The target is the tail assembly chaperone of Methylomagnum ishizawai, or possibly one domain of it.

Target sequence: MSEPKITLKPESGETTVTDALGRRLALRKPGRVRSFKFFEALGAQASVNPMCVQMFQFALFLTAIDGKPVEPCHTLIDMEALADVLGDEGCGAIDRAAQEAWGQSQEEALTAAIKKWRAMLDSGKPLGS

Starting minibinder sequence: MDEQERRALLELFAYIIEQADDIEEERVLKFFEGIRKALRSTFSALGLEDEEKEADELIDEAIELYEKLKSQ

Folding the sequences together gives this model.
């Protein structure tokens, strides 16, 4: 007699996805240092272009392909090379999986940060008053 | 600058500011100055003087906020 197992739904910092080509892609929710390094590697010109950010955001999340660790990207050239390896199938799978796993949490965090920004500029008060 | 473009820049700045606690201040400021140069170059080439000025002000505000958060 089997009982259905109720799976608690904690926000995991890690997840995996299998892309349309059968590759197993390991993803990790980016920490603070990884996020800044992503924008630094992308470069200031590309960072202000939402299309470029969207195009390369897979590099923010991806940690391994088929169990083999992926080296962090340090430049836009690194990101372009990795995008070529992944193709639309890999990048799309990463984007979908990251959105499912962490999209709401990241949107909430960005909204809260912008709200703090506006409050600080309007009142001149320190954040968190 | 239209509201959608302004929101996108604010999201970028907020993302950087909230994520840069463990990064050397000099690196973060250098990156913000890089963004300033990129926006200034783009708007100047297009003759968009008002947008260029608005972008500079947003960068100044982002740096001010970053420094306030870092001092806490």
């Amino acid at each position: 007699m089997s009982e259905p197992k109720i799976t608690l739904k904690p926000e995991s910092g890690e997840t995996t996805v299998t892309d349309a080509l059968g590759r197993r892609l390991a993803l990790r929710k980016p920490g603070r240092v990884r996020s800044f390094k992503f924008f630094e590697a992308l470069g200031a010109q590309a960072s202000v272009n939402p299309m470029c950010v969207q195009m390369f955001q897979f590099a923010l999340f991806l940690t391994a392909i088929d169990g083999k660790p992926v080296e962090p990207c340090h430049t836009l050239i690194d990101m372009e090379a990795l995008a070529d390896v992944l193709g639309d199938e890999g990048c799309g799978a990463i984007d979908r999986a990251a959105q499912e796993a962490w999209g709401q949490s990241q949107e909430e965090a960005l909204t809260a940060a912008i709200k703090k920004w506006r409050a600080m500029l309007d009142s001149g008060k320190p954040l968190g008053s | 600058m239209d509201e959608q473009e302004r929101r996108a820049l604010l999201e970028l700045f907020a993302y950087i500011i909230e994520q840069a606690d463990d990064i050397e201040e000099e690196r973060v400021l250098k990156f913000f100055e890089g963004i300033r140069k990129a926006l200034r170059s783009t708007f100047s080439a297009l003759g968009l003087e008002d947008e260029e000025k608005e972008a500079d002000e947003l960068i100044d505000e982002a740096i001010e906020l970053y420094e306030k958060l870092k001092s806490q």

All structures and binding outcomes described here are predicted from models of the binder with its target, and none has been measured.

## Candidate 1: L65I

In the starting design, L65 on the binder's third helix rests against the target's W117 and M120. The binder with L65I is predicted to outbind the starting design and becomes the working design. Isoleucine keeps both contacts, while the binder's E18 gains a salt bridge to the target's K116. The isomers differ only in branching, so a small adjustment in fit may be responsible.

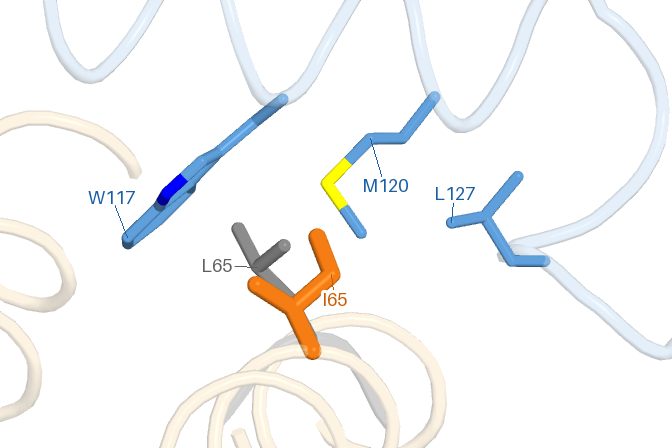
L65I beside the target's W117, M120 and L127, with the old side chain in gray, the new one in orange and target residues in blue. Each close-up shows one of several predicted models, with close polar atoms joined by dashes; the description keeps to bonds found in a majority of the models.

## Candidate 2: L12G

L12, on the binder's first helix, lies against the target's F39, S47 and V48. Modelling indicates that L12G hurts binding, and it is not kept. The variant has no reliable bound arrangement. Glycine removes the hydrophobic side chain and favors helices poorly, either of which could explain the loss.

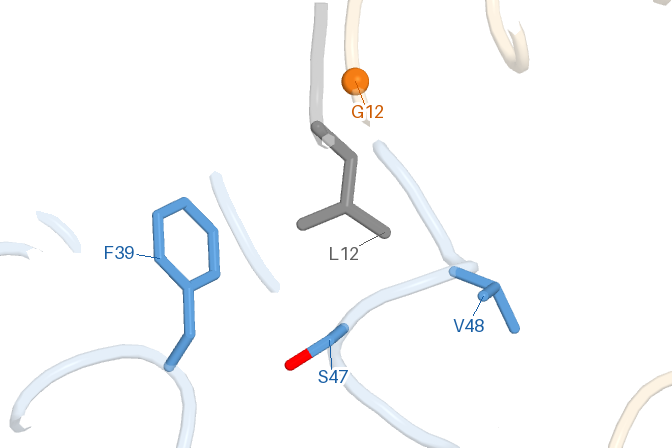
L12G with the target's F39, S47 and V48.

## Candidate 3: L9H+E11S+R27E+K68E

On the first helix, the binder's L9 grazes the target's V48, and its E11 sits near the similarly charged target residue E107. Binder R27, on the second helix, forms a salt bridge with target E40, while K68, on the third, has no consistent partner.

Once L9H+E11S+R27E+K68E is in the sequence, affinity is expected to be lower, so the working design stands. The complex cannot be modelled with confidence. R27E would turn attraction to E40 into repulsion, but its effect cannot be separated from those of the other substitutions.

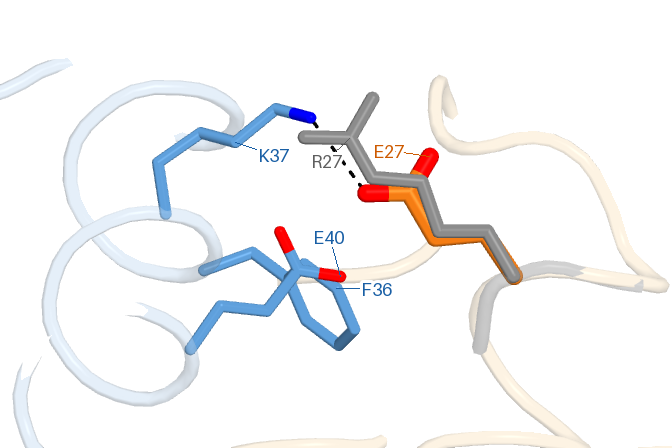
R27E with the target's F36, K37 and E40.

## Candidate 4: F31I

From the binder's second helix, F31 spreads across the target's F36, F39, E40, G43 and A44. Versus the working design, the F31I variant is predicted to be much the weaker binder and is set aside. No dependable complex emerges. Isoleucine is hydrophobic too, but probably lacks the reach and flat face needed to cover this aromatic patch.

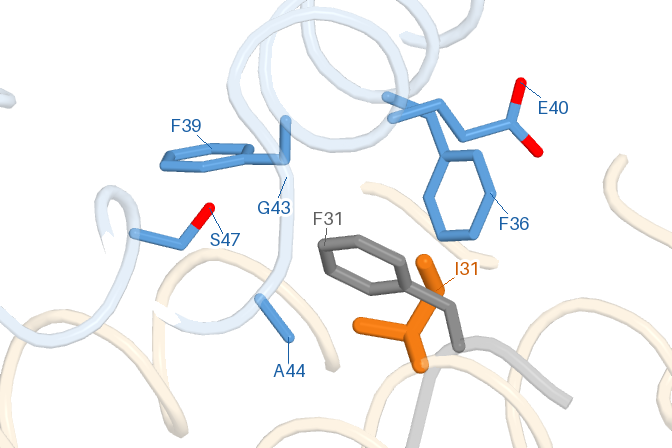
F31I with the target's F36, F39, E40, G43, A44 and S47.

## Candidate 5: L12F

The binder's L12 still meets the target's F39, S47 and V48. In the models, L12F seems to enhance affinity greatly, and it enters the working design. The ring contacts F39 and S47. Nearby, binder A14 now reaches target A113 and binder I16 reaches target F39, although the binder's F31 loses G43 and A44 and its R7 approaches the positive target residue R118. Together with the glycine result, this suggests that a large hydrophobic group beside F39 helps seat the first helix.

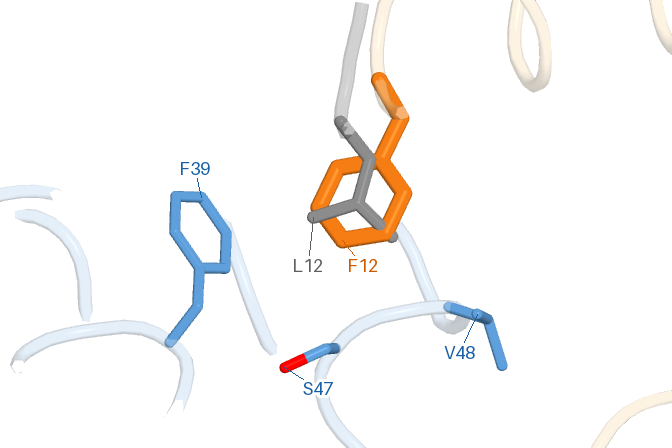
L12F with the target's F39, S47 and V48.

## Candidate 6: L10I

L10, on the binder's first helix, leans on the target's W117. L10I is a predicted gain for binding and is carried forward. Isoleucine touches the same tryptophan, so the contacts alone do not explain the improvement. Its branch near the backbone may fit the ring more closely.

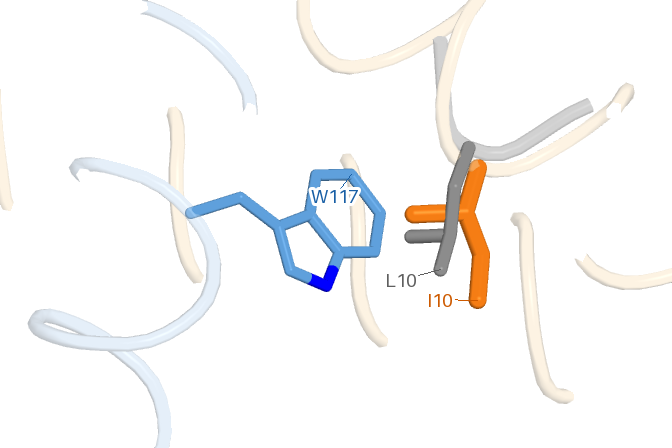
L10I with the target's W117.

## Candidate 7: I16T+I17F+R27W+A38D

On the binder's first helix, I16 contacts the target's F36 and F39, and I17 its W117. On the second, R27 pairs with target E40 while lying near the positive target K37, and A38 meets target A44 and Q45.

The binder with I16T+I17F+R27W+A38D is predicted to underperform the working design by a wide margin and is dropped. Its placement on the target is uncertain. The set adds polarity at two packing positions, enlarges a third and removes a salt bridge, and no single substitution can be assigned the blame.

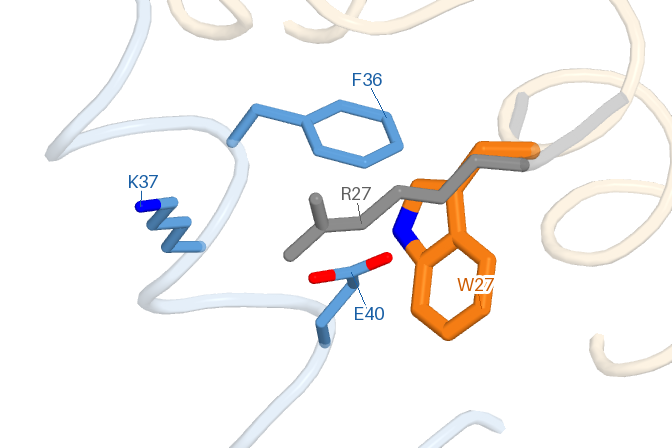
R27W with the target's F36, K37 and E40, the variant superimposed on the earlier design's pose.

## Candidate 8: Q19F

Q19, at the end of the binder's first helix, lies along the target's R32 and S35. Computed binding suffers with Q19F, which is not retained. The ring keeps both neighbors and adds the target's F36 and F39, but the binder's Y15 loses its own contact with F39. The new ring may simply compete for a surface that is already well covered.

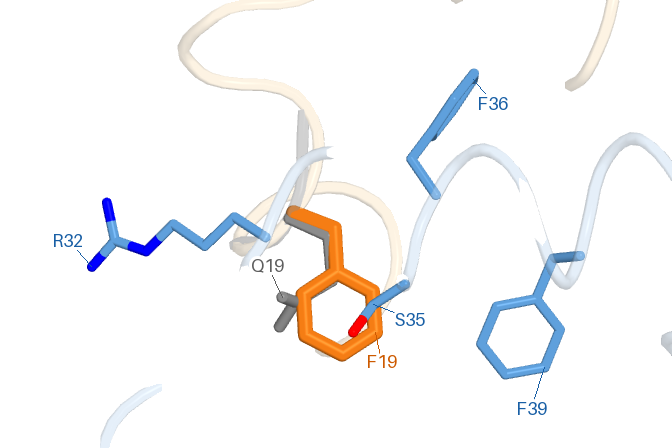
Q19F with the target's R32, S35, F36 and F39.

## Candidate 9: R27H

The binder's R27 lies against the target's E40 and forms a salt bridge with it, close to the target's K37. With R27H in place, predicted affinity is lower, and arginine stays. Histidine forms only a hydrogen bond to E40, a likely poorer substitute for a long, charged side chain. This agrees with both earlier sets that replaced R27, though neither isolates it.

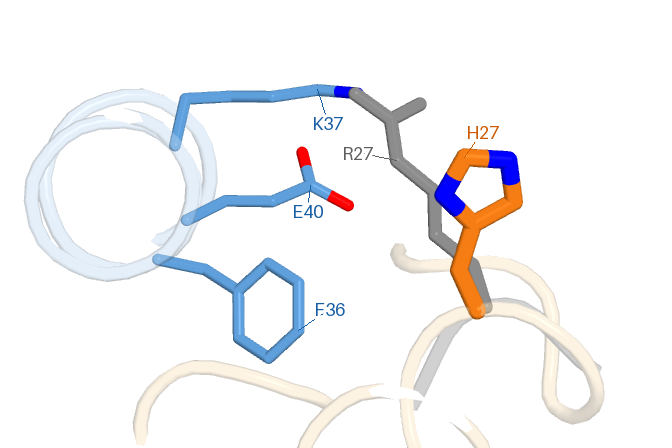
R27H with the target's F36, K37 and E40.

## Candidate 10: F31K

The binder's F31 now covers the target's F36, F39 and E40. Versus the working design, the F31K variant is expected to be a far weaker binder and is discarded. It yields no trustworthy model of the complex. Lysine could in principle pair with E40, but, like isoleucine, it offers no ring to the two target phenylalanines, which appears to matter more.

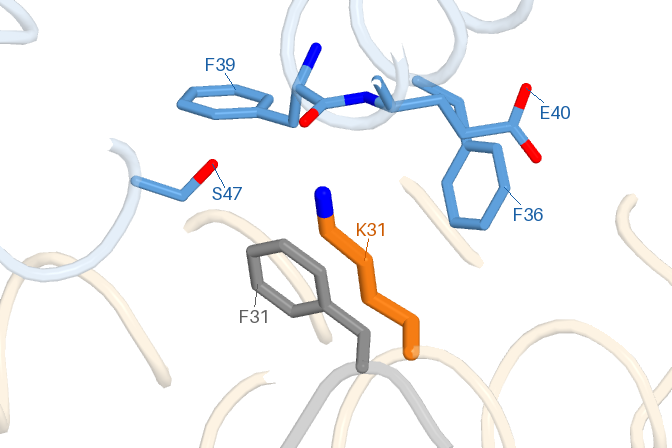
F31K with the target's F36, F39, E40 and S47.

## Candidate 11: E18I

E18, on the binder's first helix, forms salt bridges with the target's R32 and K116. E18I seems to diminish predicted affinity sharply, so glutamate remains. Isoleucine touches only the target's A113. A small hydrophobic contact probably cannot replace a negative charge placed between two positive residues.

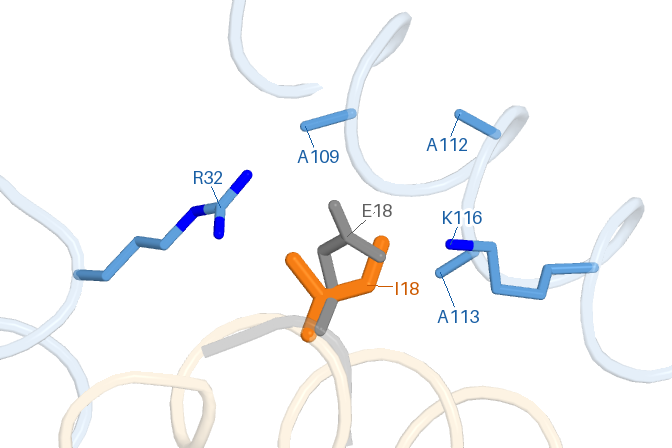
E18I with the target's R32, A109, A112, A113 and K116.

## Candidate 12: I10N

The binder's I10 sits against the target's W117. I10N is a large computed loss for binding and is not adopted. Asparagine makes no lasting target contact, and the binder's F12 loses a contact with target V48 that it has in the working design. A short polar amide presumably suits the tryptophan face poorly, and the loss at F12 suggests that the effect spreads along the helix.

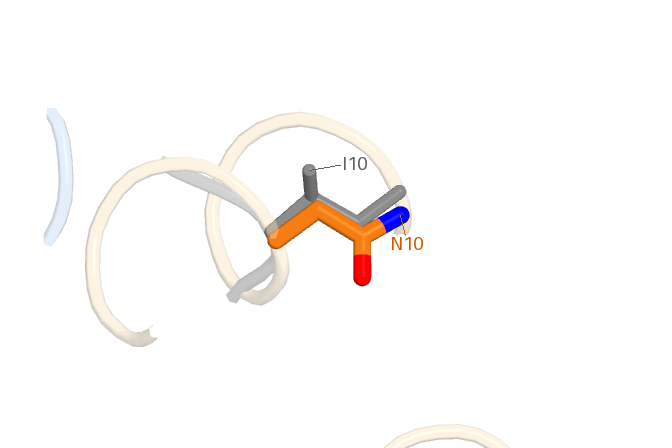
I10N, with the earlier binder superimposed on the variant's pose.

## Candidate 13: I23Q

In the loop between the binder's first two helices, I23 contacts the target's V33 and F36. The binder with I23Q is predicted to fall far short of the working design, which is kept. Glutamine retains F36 but loses V33. The binder's R27 moves against target F36, and its F12 loses target V48. The loop probably needs a nonpolar side chain to hold it on this hydrophobic pair.

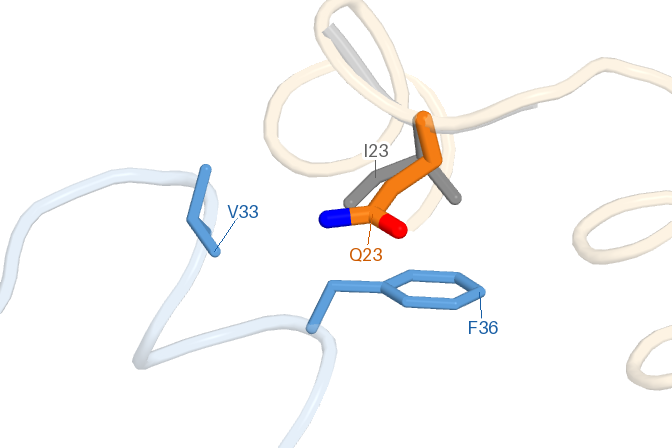
I23Q with the target's V33 and F36.

## Candidate 14: R7I+I16M+L58I+E61A

On the binder's first helix, R7 is near the like-charged target residue R118, and I16 contacts the target's F36 and F39. On the third, L58 brushes target W117, and E61 lightly touches W117 and L121.

The models indicate that R7I+I16M+L58I+E61A helps binding, and all four substitutions join the working design. I7 has no regular target contact, M16 keeps both phenylalanines, I58 still only brushes W117, and A61 settles against that ring. The binder's E18 loses its salt bridge to target R32, and its T42 loses a hydrogen bond to target Q45. Relief of repulsion near R118 and better packing around W117 are plausible contributors, but no substitution is tested alone.

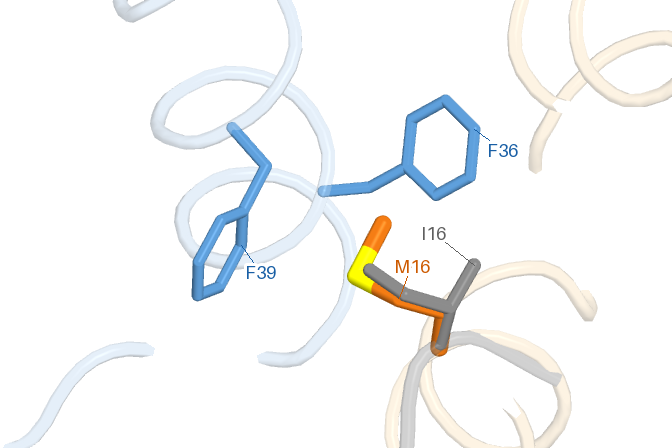
I16M with the target's F36 and F39.

## Candidate 15: D22Y

D22, in the binder's first loop, forms a salt bridge with the target's R32. Once D22Y is in the sequence, affinity is expected to be about the same, and the working design keeps aspartate. Tyrosine only skims the target's R32 and V33, while binder T42 regains its hydrogen bond to target Q45. The salt bridge appears dispensable, perhaps because the binder's D21 also pairs with R32 in the working design.

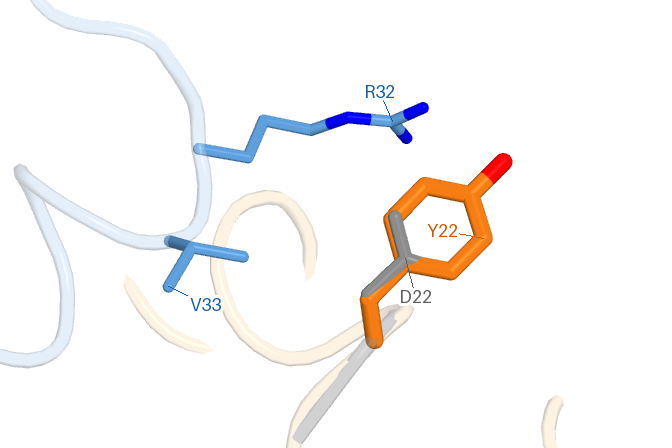
D22Y with the target's R32 and V33.

## Candidate 16: I10M

The binder's I10 remains in contact with the target's W117. Versus the working design, the I10M variant is probably the weaker binder according to the models, and isoleucine stays. Methionine still meets W117, and the hydrogen bond from binder T42 to target Q45 returns, so the contacts do not account for the decline. Since isoleucine also surpasses leucine and asparagine, the site may prefer a relatively rigid hydrophobic group branched near the backbone.

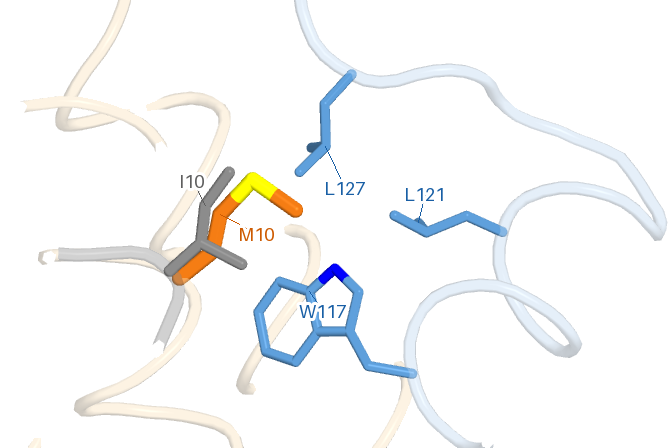
I10M with the target's W117, L121 and L127.

## The resulting design

The best design overall is candidate 14, which carries R7I+L10I+L12F+I16M+L58I+E61A+L65I. It is predicted to bind far better than the starting design, with a confidently modelled interface.

Final sequence: MDEQERIALIEFFAYMIEQADDIEEERVLKFFEGIRKALRSTFSALGLEDEEKEADEIIDAAIEIYEKLKSQ

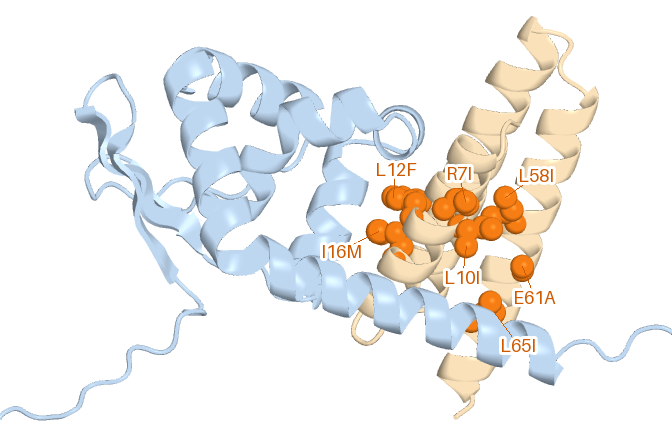
The whole final complex, with the target in pale blue, the binder in pale orange and side chains that differ from the start as orange spheres.

## What the target asks of a binder

The predictions favor hydrophobic coverage of two target surfaces. On the one around F36 and F39, which extends to V33 and V48, they favor phenylalanine at binder positions 12 and 31 and isoleucine at 23, with methionine accommodated at 16. On the one around W117 and M120, they favor isoleucine at binder positions 10 and 65. The binder's F13, A14, I17, A61 and A62 also contact W117, though none is tested individually.

Charged partners are favored at particular sites, with the binder's E18 facing the target's K116 and its R27 facing the target's E40, whereas the charge at binder position 22 appears optional. The models argue against removing the side chain at binder position 12, replacing the ring at 31, placing polar residues at 10 or 23, or giving up the charge at 18 or 27. Nor is hydrophobicity sufficient in itself, since phenylalanine at 19 and methionine at 10 both touch the target yet lower predicted affinity.